User: Here is the target, a gene transfer agent family protein from Sphingomonadaceae: MNPLRGEVPLVLGEGDAAIRLTLKLGINALCAAEQMTGKKSRAILDDMEDPRDGPSLDTIRVLVWAGLREHHPEYHLIQVGELIEEFRVPIFNRAILDGLASSFGTAEDRKSPNPRKAKPRKKTGTG

And the starting nanobody: QVQLVESGGGLVQAGGSLRLSCAASGFTVSRQNNYWYRQAPGKEREWVAAIGMLTGKNEYADSVKGRFTISRDNAKNTVYLQMNSLKPEDTAVYYCYVQNYDDYWGQGTQVTVSA

Where do they meet?

Expert: The binder's CDR2 lies against target Glu49, Leu97, Leu100 and Ala107. CDR1 reaches target Arg94, Glu108 and Asp109, CDR3 meets the stretch from Arg88 to Arg94, and framework Trp47 covers target Pro51 and Arg52. Numbering is sequential along each chain. All structures here are predicted, and the binding outcomes are computed from them, not measured.

User: If we introduce S30R and K57Q, should we expect the binder to improve?

Expert: No, expect a large decline. Binder Arg30 gains a salt bridge to target Asp109, but Gln57 loses the one Lys57 makes to target Asp46. That loss may matter, though this step cannot separate the substitutions.

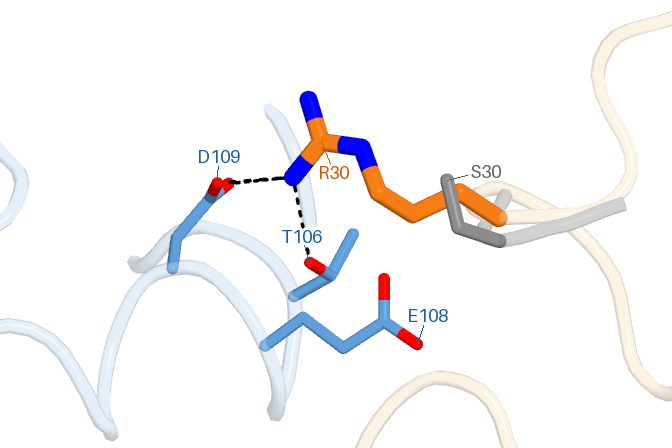
S30R beside target Thr106, Glu108 and Asp109, with the old side chain gray, the new one orange and target residues blue. These views use one predicted model apiece and draw its polar contacts as dashes; the description keeps to bonds found in a majority of the models.

User: Is binding lower or higher after G52E and Y101V?

Expert: Much lower, by prediction, and the variant cannot be placed reliably. Binder Gly52 sits near target Glu49, which could repel a glutamate, while valine may be too short to replace Tyr101 against target Arg94.

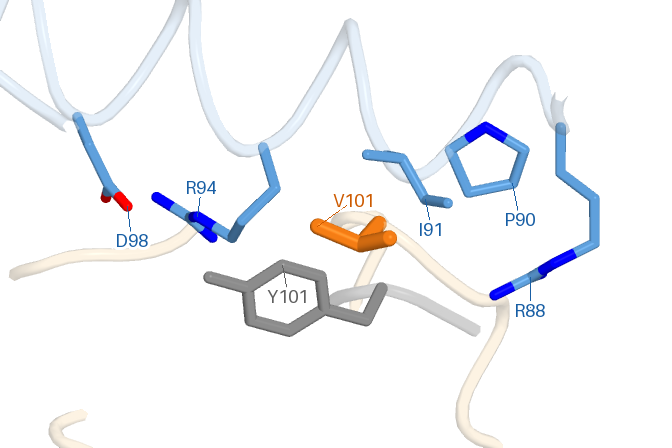
Y101V laid onto the earlier pose, near target Arg88, Pro90 and Arg94.

User: Would G52Y with L54H disrupt binding?

Expert: Yes, severe disruption is predicted, with no dependable pose. Tyrosine may crowd target Glu49, and polar histidine may be a poor substitute for binder Leu54 against target Leu100. Either could be responsible.

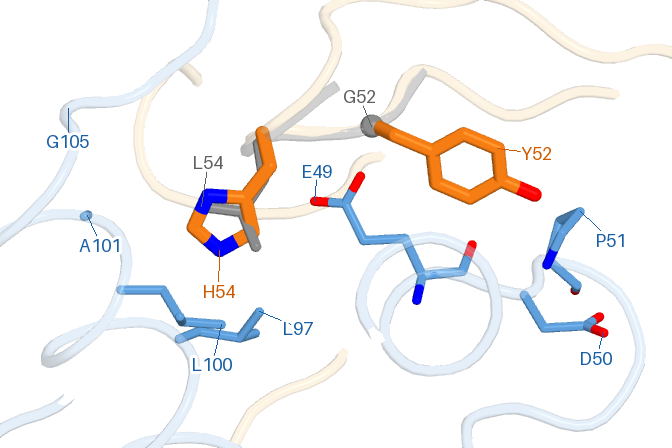
G52Y and L54H laid onto the earlier pose, near target Glu49, Pro51 and Leu100.

User: Does the N100Y and D102E variant bind more tightly than the starting design?

Expert: Yes, it is predicted to, and it becomes the working design. Binder Tyr100 rests against target Arg94, which Asn100 only grazes, while Glu102 gives up Asp102's salt bridge to target Arg88. Aromatic rings pair well with arginine, a plausible gain, but the credit belongs to the pair.

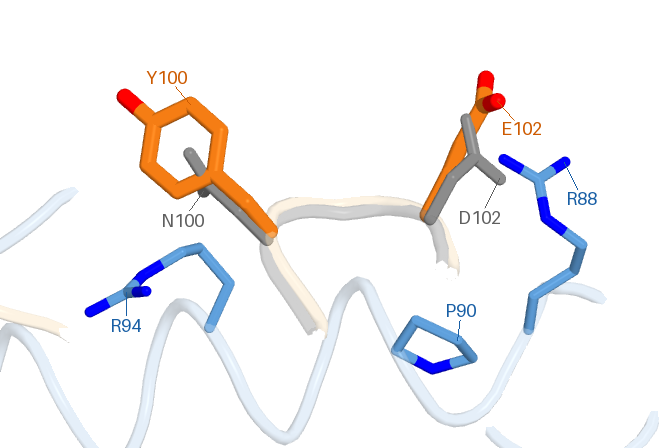
N100Y and D102E with target Arg88, Pro90 and Arg94.

User: Is the N33R variant predicted to bind more strongly?

Expert: No, it appears to bind far more weakly. Binder Arg33 keeps Asn33's contact with target Glu49 and adds a hydrogen bond to the Met48 backbone. Elsewhere, binder Lys65 approaches the like-charged target Arg52. Repulsion may contribute, but the contacts hardly explain so large a drop.

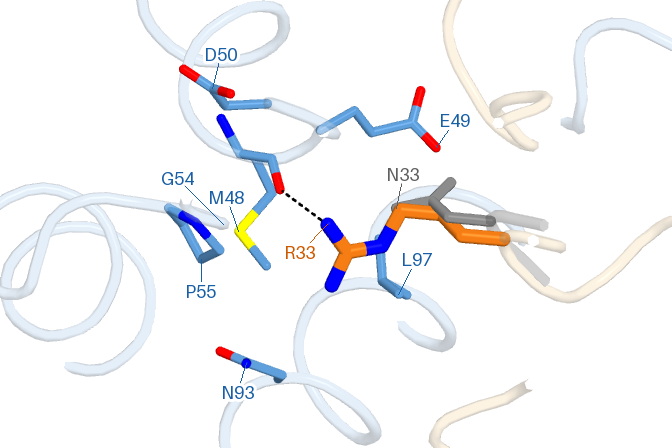
N33R with target Met48, Glu49 and Asp50.

User: Is binding preserved in the L54Y variant?

Expert: Yes, predicted binding is essentially preserved. Binder Leu54 touches target Glu49, Leu97, Leu100 and Ala101, whereas tyrosine leans on Leu45, Phe104 and Arg110. Both make backbone hydrogen bonds to Glu49 and Arg110. The trade looks even, although binder Arg31 loses its salt bridge to target Asp109. Leucine stays.

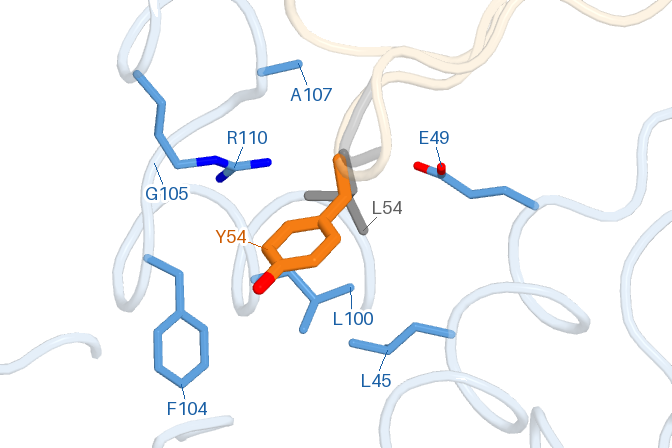
L54Y with target Leu45, Glu49, Phe104 and Arg110.

User: If we introduce L54F instead, should we expect improvement?

Expert: No, expect no meaningful change. Phenylalanine behaves much like tyrosine, with the same salt bridge lost, but retains contact with target Leu100. This largely hydrophobic patch seems to accept several bulky side chains. The working design keeps Leu54.

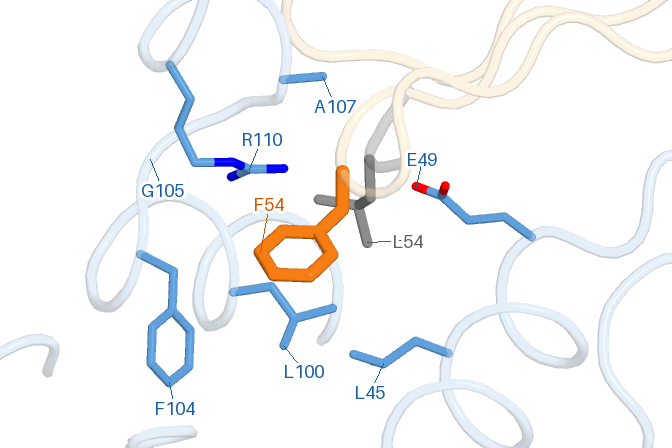
L54F with target Leu45, Leu100, Phe104 and Arg110.

User: Is binding lower or higher after S30G and Q99L?

Expert: Lower, in the prediction. Binder Leu99 still touches target Pro90 but cannot make Gln99's hydrogen bond to Asn93. Binder Gly30 gives up most of serine's contact with target Glu108, which also swaps a hydrogen bond from binder Asn74 for a salt bridge from Arg72. The Arg31 salt bridge goes too. Neither substitution can be singled out.

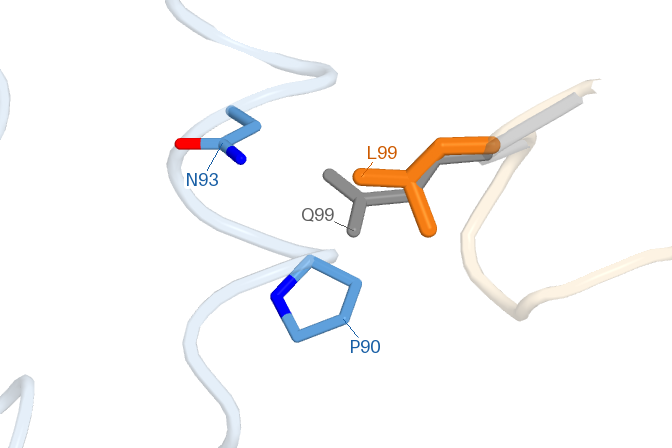
Q99L with target Pro90 and Asn93.

User: Would N33W with Y100H disrupt binding?

Expert: Yes, modelled binding is badly disrupted, and the pose is uncertain. Tryptophan, like arginine, may be too large where binder Asn33 meets target Glu49. Histidine may also cover target Arg94 less well than Tyr100.

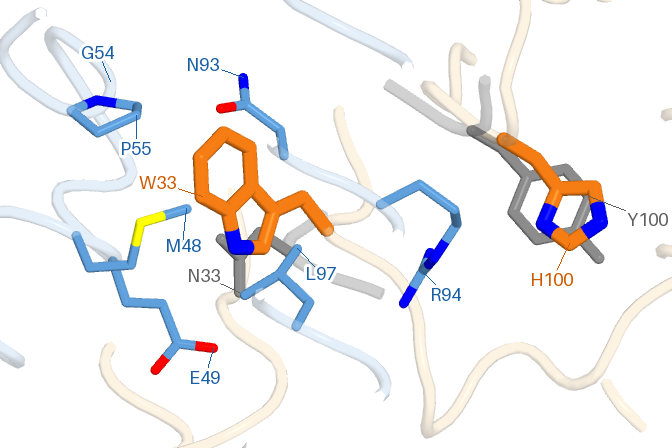
N33W and Y100H with target Met48, Glu49 and Arg94.

User: Does the M53R and Y100N variant bind more tightly than the working design?

Expert: No, computed binding is far weaker, with no trustworthy placement. The starting binder docks with Asn100, so suspicion falls more on M53R, which puts a charge where methionine meets target Leu97. This step does not isolate it, however.

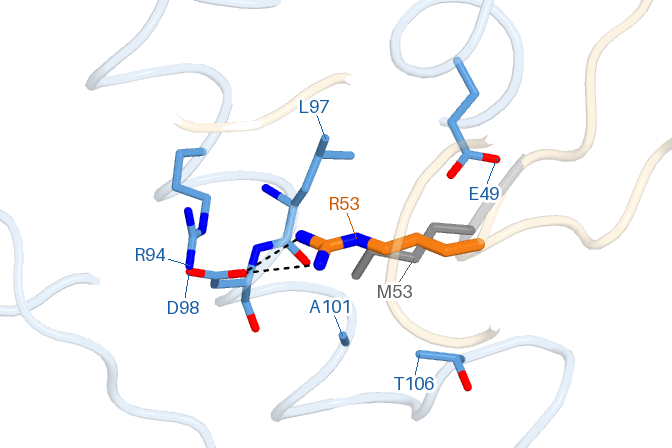
M53R with target Arg94, Leu97 and Thr106.

User: Is the G52L variant predicted to bind more strongly?

Expert: Yes, it appears to bind much more strongly, and Leu52 joins the working design. Glycine scarcely reaches target Glu49, whereas leucine presses against it, probably filling a gap beside the nonpolar part of the glutamate. Binder Arg72 also gains a salt bridge to target Glu108, but that appears in weaker variants too.

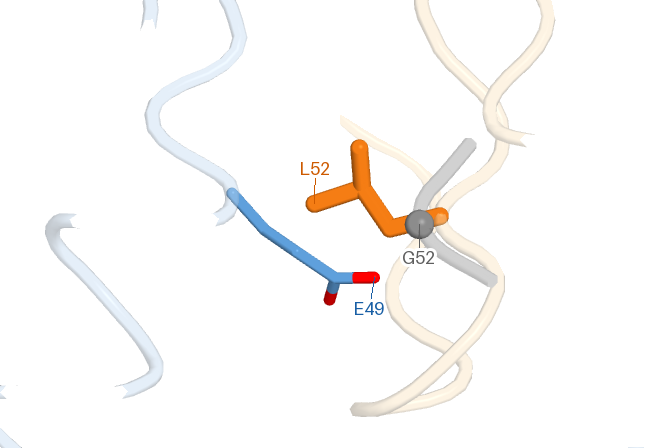
G52L beside target Glu49.

User: Is binding preserved with L52N and G56Y?

Expert: No, it is predicted to fall sharply, and no reliable pose emerges. Shorter, polar asparagine probably forfeits leucine's packing against target Glu49, while tyrosine may not fit where binder Gly56 brushes target Ala107.

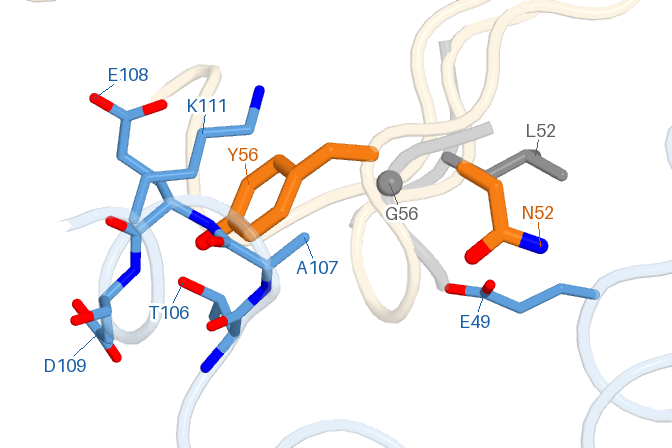
L52N and G56Y laid onto the earlier pose, near target Glu49, Ala107 and Glu108.

User: If we introduce Q32Y, should we expect improvement?

Expert: No, expect a decline. Tyrosine lies against target Arg94 in place of glutamine's hydrogen bond. Binder Asn33, Met53 and Gln99 also lose contacts with target Glu49, Thr106 and Asn93, respectively, suggesting that the ring unsettles the surrounding interface.

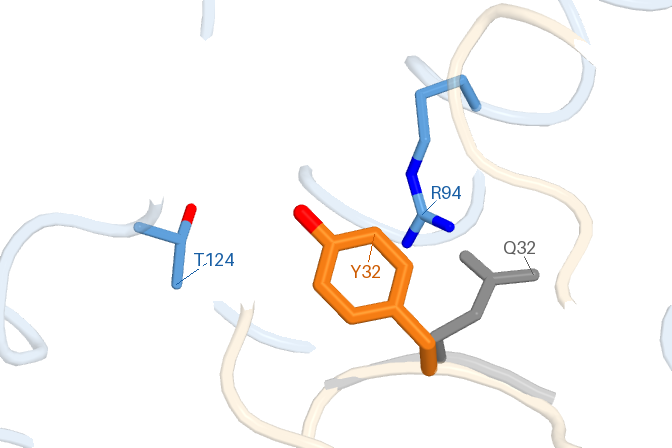
Q32Y with target Arg94 and Thr124.

User: Is binding lower or higher after M53Q?

Expert: Lower, as modelled. Binder Gln53 keeps the backbone hydrogen bonds to target Glu49 and Ala107 but loses methionine's packing against Leu97 and Thr106. The backbone bond between binder Arg31 and target Arg94 also goes. The position seems to prefer a nonpolar side chain, consistent with the M53R step.

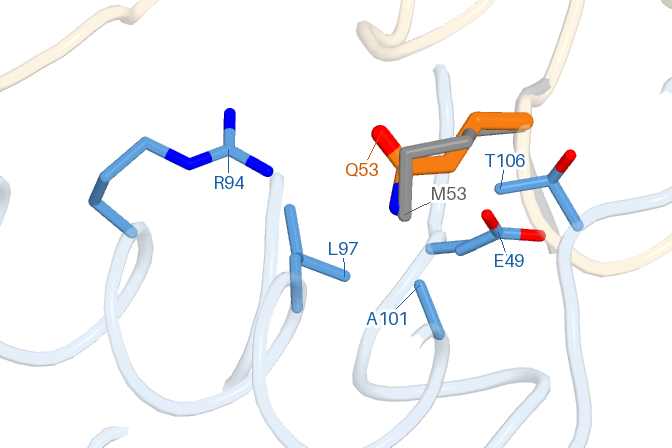
M53Q with target Glu49, Leu97 and Thr106.

User: Would R31N disrupt binding?

Expert: No, predicted binding looks undisturbed. Binder Asn31 keeps the backbone hydrogen bond to target Arg94 and loses the salt bridge to Asp109, which seems dispensable, as the position 54 aromatics also suggest. With nothing gained, Arg31 stays.

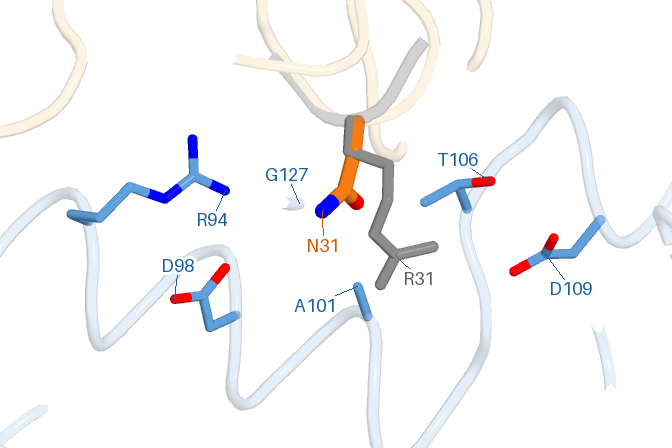
R31N with target Arg94, Thr106 and Asp109.

User: Does the Q32T and T55S variant bind more tightly than the working design?

Expert: Yes, tighter binding is predicted, and both are carried forward. Binder Ser55 keeps Thr55's backbone and side-chain hydrogen bonds to target Glu49. Binder Thr32 loses glutamine's bond to target Arg94, and Met53 slips off target Thr106, so the contacts do not explain the gain. It does suggest that Q32Y suffers more from bulk than from the missing Arg94 bond.

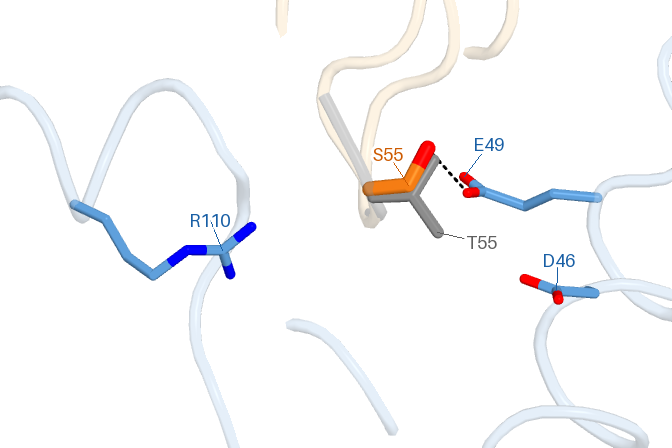
T55S with target Asp46, Glu49 and Arg110.

User: Which design is best overall?

Expert: The one carrying Q32T, G52L, T55S, N100Y and D102E: QVQLVESGGGLVQAGGSLRLSCAASGFTVSRTNNYWYRQAPGKEREWVAAILMLSGKNEYADSVKGRFTISRDNAKNTVYLQMNSLKPEDTAVYYCYVQYYEDYWGQGTQVTVSA

It is predicted to bind far better than the start, with a confidently modelled interface.

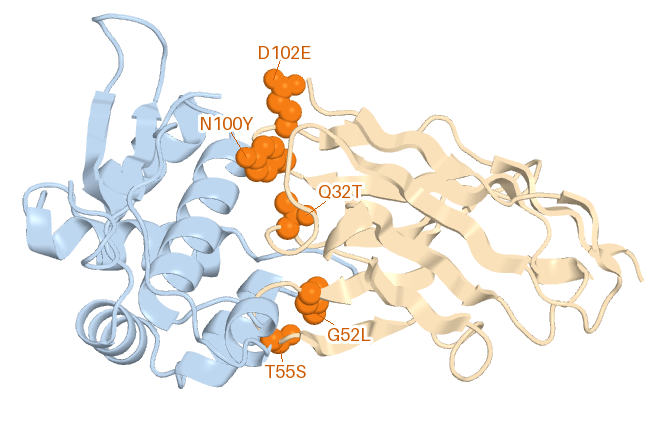
The final complex, with the target pale blue, the binder pale orange and the substituted side chains as orange spheres.

User: What does this target want from a binder?

Expert: The predictions favor a CDR2 fitted closely around target Glu49. That means leucine at binder position 52, the clearest single gain; methionine at 53 against target Leu97; leucine or a comparable aromatic at 54; and a small hydroxyl side chain at 55 to bond with Glu49. In CDR3, they favor Tyr100 and Tyr101 against target Arg94 and Gln99 bonded to target Asn93, though that evidence comes from paired substitutions.

They disfavor bulky residues at binder positions 32 and 33 and polar replacements for Met53. Paired steps also caution against polar or aromatic residues at 52, a ring at 56 and removing Lys57. Salt bridges alone are a poor guide, since the one to target Asp109 can go at no predicted cost.